# Side-chain substitutions in a minibinder against a PTS IIB component

The target is the PTS system IIB component (Gat family) from Anaerolineae.

Target sequence: MKAISRKVIRVLGVCGAGTVTSTMLAMRVEEVLEEEGIRCRIDEIRPTQVHSTLDTAPVDLIITSSPIPDVEKITVPVINGHPLLSGFGEAETIEEIRKTALKIIADYEAKQK

Starting binder sequence: QSARELLKLVYKFFEMDDIPYNYIQYDIYSKKNGGKVSLDDYIRRFIRNMLRLYYRYLEYLKSPRGRRRRRRRRQ

Predicted structure:
């Protein structure tokens, strides 16, 4: 599928479980964004690493399957990704990810003239 | 009971450490759907979905994207 924008959305996939579950979350997010033709880079990190990562790297979106400490201090969009694993509320979560990612793309494109 | 015991085994297999968070997610879902799904049924469906995704994950690891992701972790 051809990408709808040259922008690569930087995503943090946050999971407090083991590597298998963490990668399963990343896999689901990649699938959602790829279906929309949205380029992404998703990095898998632990909940305790979120704030330090935000201090040192550009991030457009956070999808999490675990509680994040001090989540109220985070200024980028944070989406509950647990439904991508559980299946309960999956469609609504997919739609939230799509809408949020499309807005990120739109904002980027508006800045590019 | 037995659904909750199965959940503990699944958590162990997937190295998950936050069973209370799963119950929070159930509460969120149940409130939106008028309580039509019991906790027991939610847990059993969660387990089935995790296992289904596990098999997709195994295929993903064989894919070009999955292989690239694994290489990034080793570096």
């Amino acid at each position: 599928m051809k990408a709808i924008s040259r922008k690569v959305i930087r995503v943090l996939g946050v999971c407090g479980a083991g590597t298998v579950t963490s990668t399963m979350l990343a896999m689901r997010v990649e699938e959602v964004l790829e279906e929309e033709g949205i380029r992404c880079r998703i990095d898998e990190i632990r909940p305790t690493q979120v704030h330090s990562t935000l201090d040192t790297a550009p991030v457009d979106l956070i999808i999490t399957s675990s509680p994040i400490p001090d989540v109220e201090k985070i200024t980028v969009p944070v989406i509950n990704g647990h439904p991508l694993l559980s299946g309960f509320g999956e469609a609504e979560t997919i739609e939230e990810i799509r809408k949020t990612a499309l807005k990120i793309i739109a904002d980027y494109e508006a800045k590019q003239k | 009971q037995s659904a909750r015991e199965l959940l503990k085994l699944v958590y162990k297999f997937f190295e998950m450490d936050d069973i209370p968070y799963n119950y929070i997610q159930y509460d969120i879902y149940s409130k939106k759907n008028g309580g039509k799904v019991s906790l027991d049924d939610y847990i059993r469906r969660f387990i089935r979905n995790m296992l289904r995704l596990y098999y997709r994950y195994l295929e993903y690891l064989k894919s070009p994207r999955g292989r690239r992701r694994r290489r990034r972790r080793r570096q």

All structures and binding outcomes described here are computed predictions, not measurements.

1. The first round makes the substitution R45->G in the binder's third helix, where the arginine lies against target F88. Predicted affinity increases, and this design becomes the template for further changes. G45 only grazes target S86 and F88, while binder Y29 gains a contact with target G89. Removing the long side chain may let the target's loop settle closer to the binder.

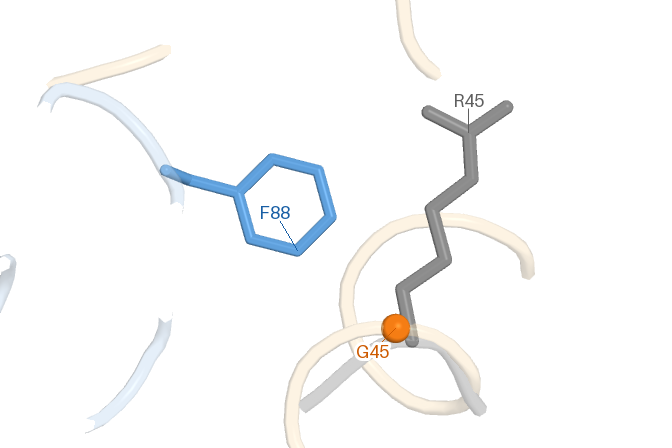
R45->G beside target F88, with the old side chain in gray, the new one in orange and target residues in blue. Dashes in these pictures mark polar contacts in a single prediction; the text follows the consensus of the predictions, so the two can differ.

2. Binder Y21, in the second helix, rests on target S65, S66, P67 and H82. With Y21->E, predicted affinity is essentially unchanged, and the template stays. The glutamate touches only P67, which suggests that the ring's wider contacts contribute little.

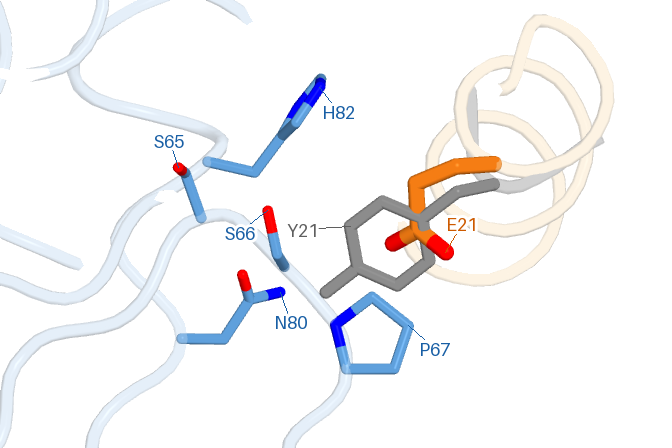
Y21->E with target S65, S66, P67, N80 and H82.

3. The substitution R4->E reverses a charge in the binder's first helix, at a residue with no lasting hold on the target. The predicted effect is neutral, so R4 remains. The glutamate also makes no regular contact, and charge this far from the interface seems to matter little.

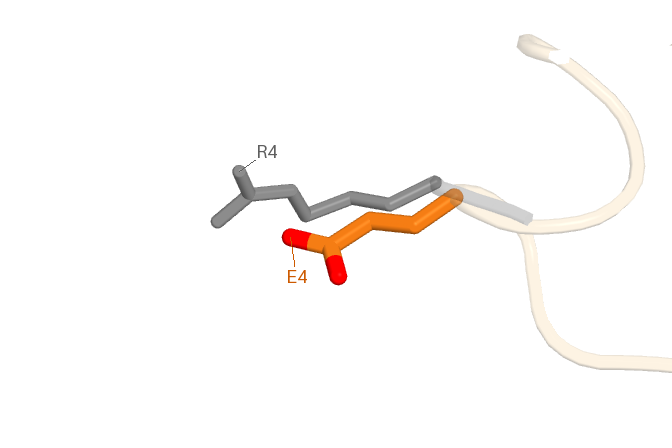
R4->E, with no target residue near enough to be shown.

4. In the binder's fourth helix, R65 leans on target E30 and forms a salt bridge with target E34. R65->K leaves the design about as likely to bind, by the model, and is not adopted. Lysine gives up the E30 contact but keeps the salt bridge, so either positive side chain appears adequate beside this acidic patch.

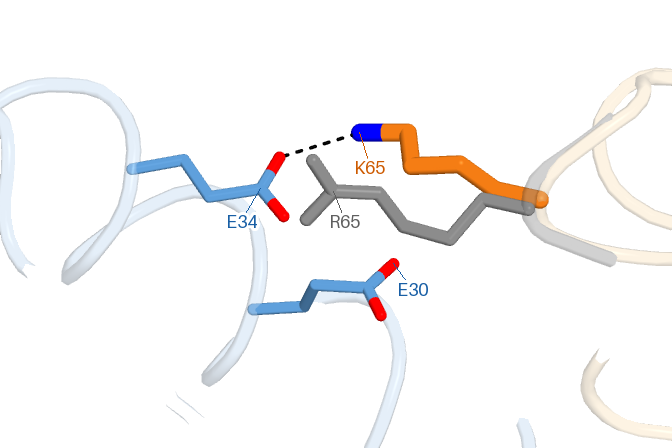
R65->K with target E30 and E34.

5. This round tries Y21->W, enlarging the binder ring that lies along target S65, S66, P67 and H82. Predicted affinity holds steady, and the template keeps its tyrosine. Tryptophan hydrogen-bonds to the S65 backbone and touches S66 and P67, while binder R72 loses contact with target R41. Since glutamate and tryptophan both serve, position 21 appears permissive.

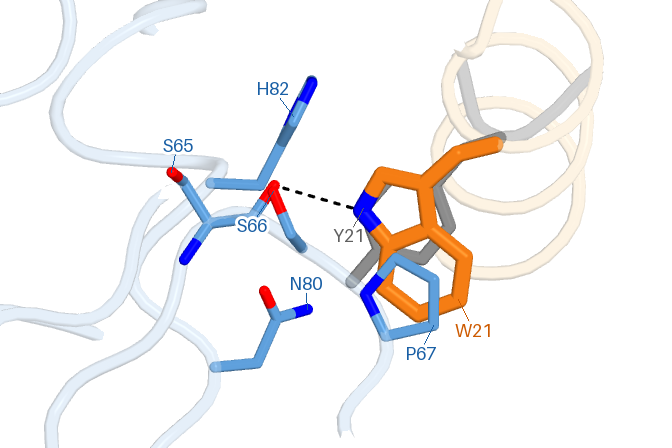
Y21->W with target S65, S66, P67, N80 and H82.

6. Two substitutions, G45->K and L53->N, enter the binder's third helix together. G45 only skims target S86 and F88, whereas L53 nestles against target M24, R28 and L85. The predicted effect is negative, and both are discarded. K45 reaches F88, and N53 trades the leucine's contacts for hydrogen bonds to the backbone of target L84 and L85. Binder N49 shifts its hydrogen bond from the backbone of target L85 to that of S86, and binder R56 comes against the like-charged target R28. A polar amide in a greasy site could be costly, as could renewed bulk at position 45, but the round cannot separate the two.

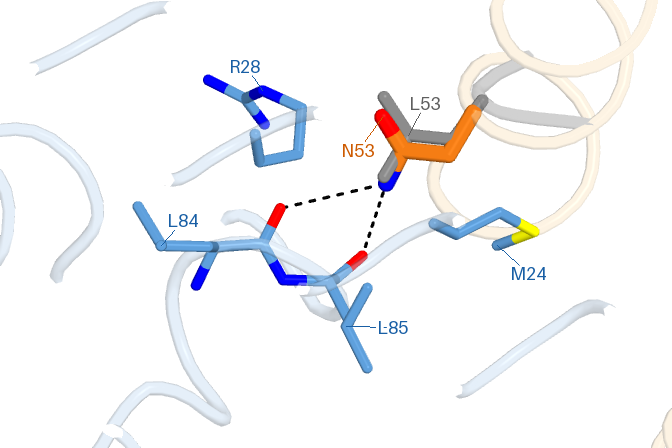
L53->N with target M24, R28, L84 and L85.

7. The binder now receives L61->A and R65->Q. L61, in the third helix, has no sustained contact with the target, while R65 touches target E30 and pairs with E34. By the model, this design is more likely to bind, and it becomes the template. A61 stays clear of the target, Q65 hydrogen-bonds to both glutamates, and binder R69 gains a contact with target A26. The gain could come from the new hydrogen bonds or from a shift in how the binder's helices sit, so neither substitution can be credited from this round alone.

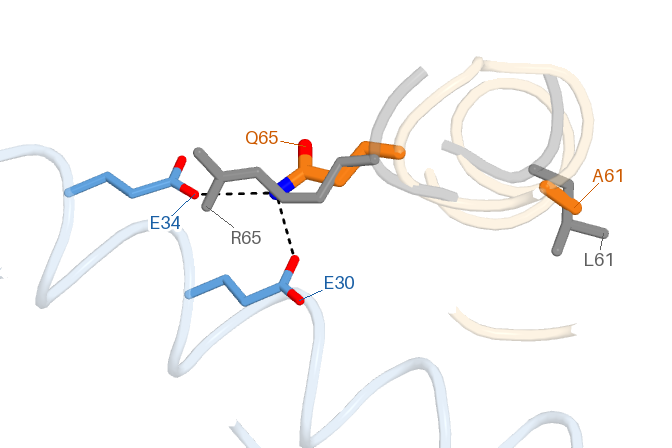
R65->Q and L61->A with target E30 and E34.

8. N22->F places an aromatic ring in the binder's second helix, where the asparagine just brushes target H82. Predicted affinity increases, and F22 joins the template. The phenylalanine also does no more than brush H82, and binder Y21 loses its contact with that histidine. These contacts do not explain the gain. One possibility is that phenylalanine, which suits a helix better than asparagine does, steadies the binder itself.

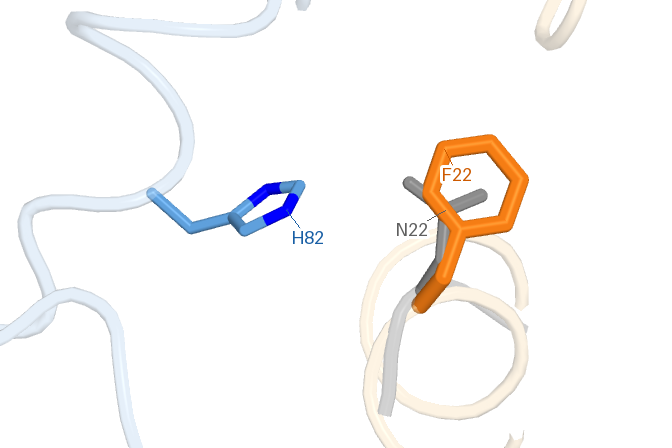
N22->F beside target H82.

9. Binder R73 lies in the tail beyond the fourth helix and, in the current template, makes no persistent contact with the target. For R73->K the predicted effect is negligible, and arginine is retained. The lysine hydrogen-bonds to target T23 and forms a salt bridge with target E44. Such bonds from a probably mobile tail may barely repay the cost of displacing water and holding the chain still.

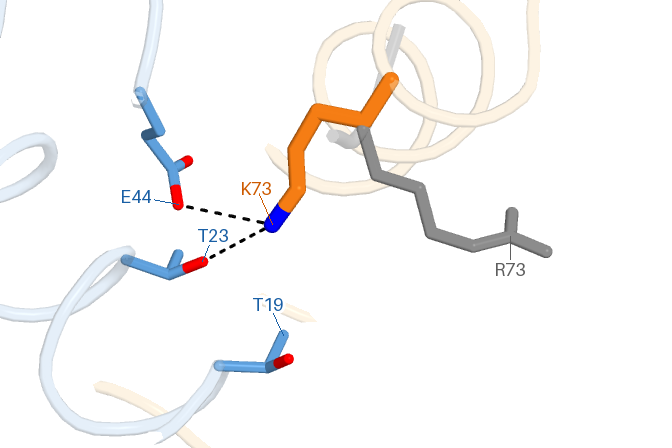
R73->K with target T19, T23 and E44.

10. Q65->R restores the original binder residue in place of the glutamine that hydrogen-bonds to target E30 and E34. Predicted affinity stays level, so Q65 remains. Arginine forms salt bridges with both glutamates, and the site seems to accept charged and neutral donors alike. This hints that L61->A mattered more in round 7, although it has not been tested alone on that earlier template.

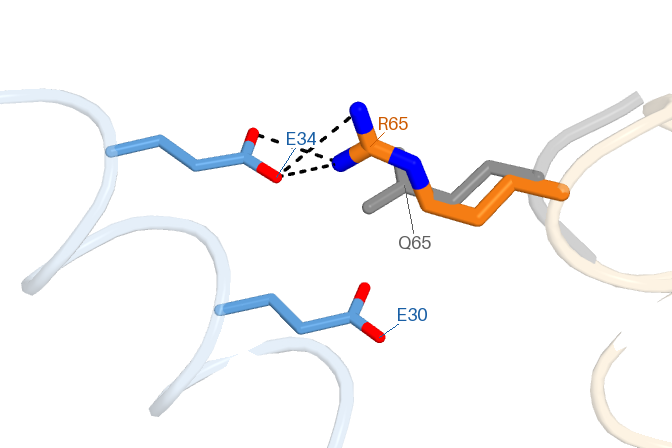
Q65->R with target E30 and E34.

11. Binder Y60, in the third helix, covers target T23 and M27 and hydrogen-bonds to target E30. After Y60->R the design is neither more nor less likely to bind, by the model, and the template stands. Arginine keeps the M27 contact and forms a salt bridge with E30. Binder Y54, Y57 and R74 pick up contacts with target M24, M27 and T53, respectively, but binder Q65 loses its hydrogen bonds and binder E15 its packing against target G18. The gains and losses plausibly cancel.

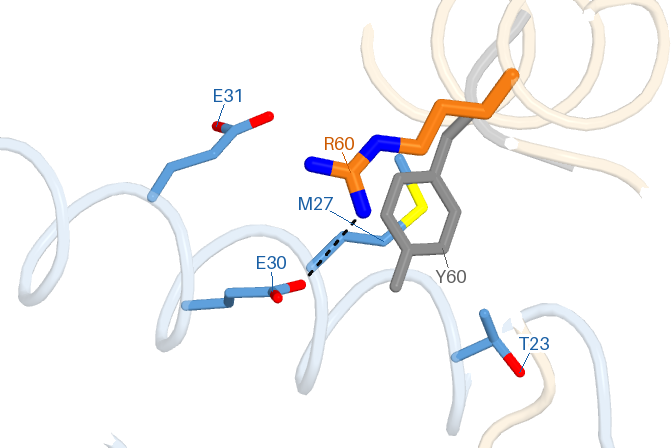
Y60->R with target T23, M27, E30 and E31.

12. Y54->I replaces a ring in the binder's third helix that sits against target V20. Predicted affinity decreases, and the tyrosine is kept. Isoleucine touches target M24 instead of V20, while binder M50 loses M24 and binder L53 loses target R28. The shorter, branched side chain probably cannot reach V20 and unsettles its neighbors, so hydrophobic character alone seems insufficient here.

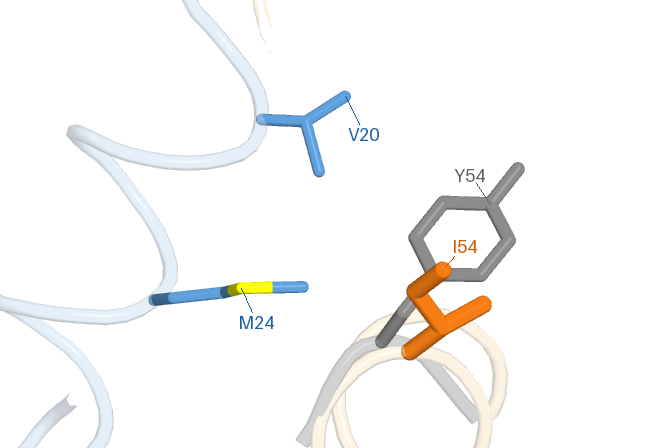
Y54->I with target V20 and M24.

13. K32->Q removes a positive charge from the binder's second helix, where the lysine does not consistently touch the target. The model finds binding about equally likely, and K32 stays. Glutamine makes no stable contact either, in keeping with a position outside the working interface.

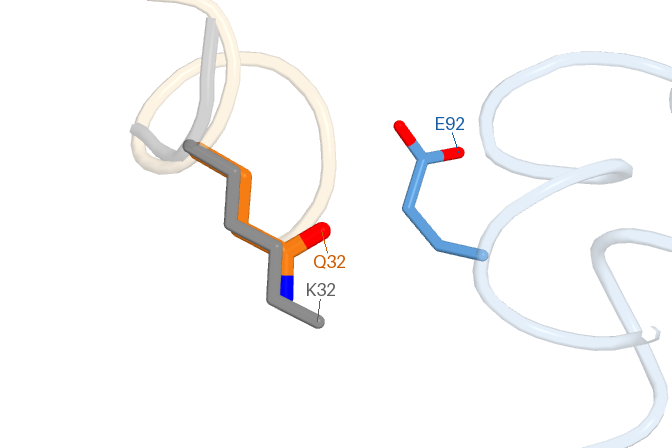
K32->Q near target E92.

14. Binder Q25, in the second helix, hydrogen-bonds to target N80 and lies against target H82. Q25->L has no clear predicted effect and is not carried forward. Leucine keeps the H82 contact but cannot form the hydrogen bond. Binder F22 moves onto H82, while binder Y29 and L53 lose target G89 and M24, respectively. The bond to N80 appears dispensable.

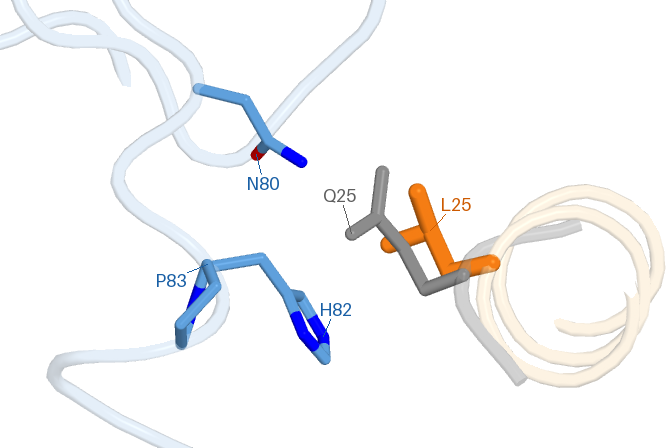
Q25->L with target N80, H82 and P83.

15. Q25->R puts a charged side chain in place of the same binder glutamine, the partner of target N80 and H82. Predicted affinity is much the same, and the template is unaltered. Arginine lies against H82, binder Y21 takes over the hydrogen bond to N80, and binder Y29 loses target G89. Glutamine, leucine and arginine all reach H82, which may be all this position requires.

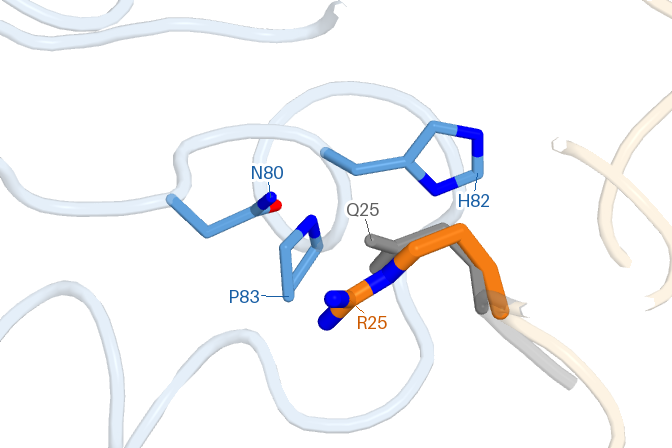
Q25->R with target N80, H82 and P83.

16. Y42->L exchanges an aromatic side chain for an aliphatic one in the binder's third helix, where the tyrosine meets target F88. Predicted affinity decreases sharply, and the template keeps Y42. Leucine still touches F88, so the contacts alone do not account for the drop. A broad, flat ring may fit the phenylalanine much better, or may support the binder's own fold at this spot.

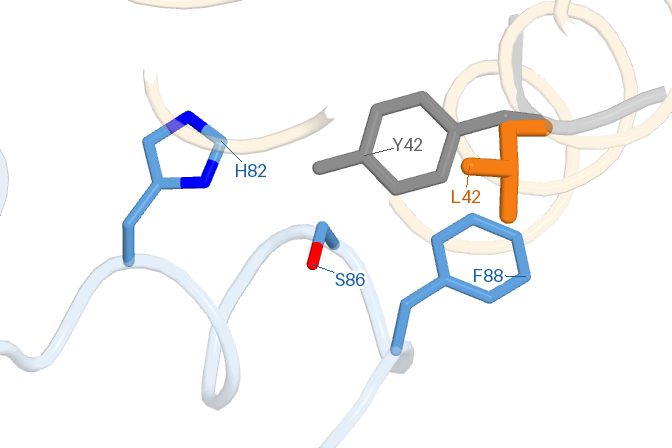
Y42->L with target H82, S86 and F88.

The best design is the template established in round 8, carrying N22->F, R45->G, L61->A and R65->Q. By the model, it is far more likely to bind than the starting design, and its interface is predicted with confidence.

Final binder sequence: QSARELLKLVYKFFEMDDIPYFYIQYDIYSKKNGGKVSLDDYIRGFIRNMLRLYYRYLEYAKSPQGRRRRRRRRQ

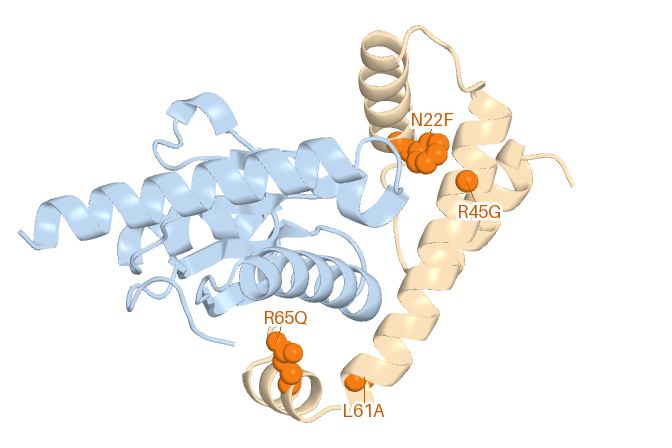
The final complex, with the target in pale blue, the binder in pale orange and side chains that differ from the start as orange spheres.

The predictions favor a binder that covers the target's hydrophobic surface with large, well-fitted side chains. The clearest preferences are tyrosine at binder position 42, against target F88, and at position 54, against target V20. Binder F14, M50, L53 and Y57 fill out the patch around target V20, M24 and L85, while Y29 and F46 meet target F88 and H82, respectively, though none of these was varied alone. Glycine is favored over arginine at position 45, as are phenylalanine at 22 and the pairing of A61 with Q65.

Along the acidic edge formed by target E30, E34 and E44, the modelled interface uses hydrogen-bond donors at binder positions 60, 65 and 69, and either neutral or positive ones serve at 60 and 65. Positions 4, 21, 25, 32 and 73 tolerate the changes tried, and added polar bonds do not reliably raise predicted affinity. The predictions argue against replacing the rings at 42 and 54 with smaller aliphatic side chains, and against combining a long residue at 45 with a polar one at 53.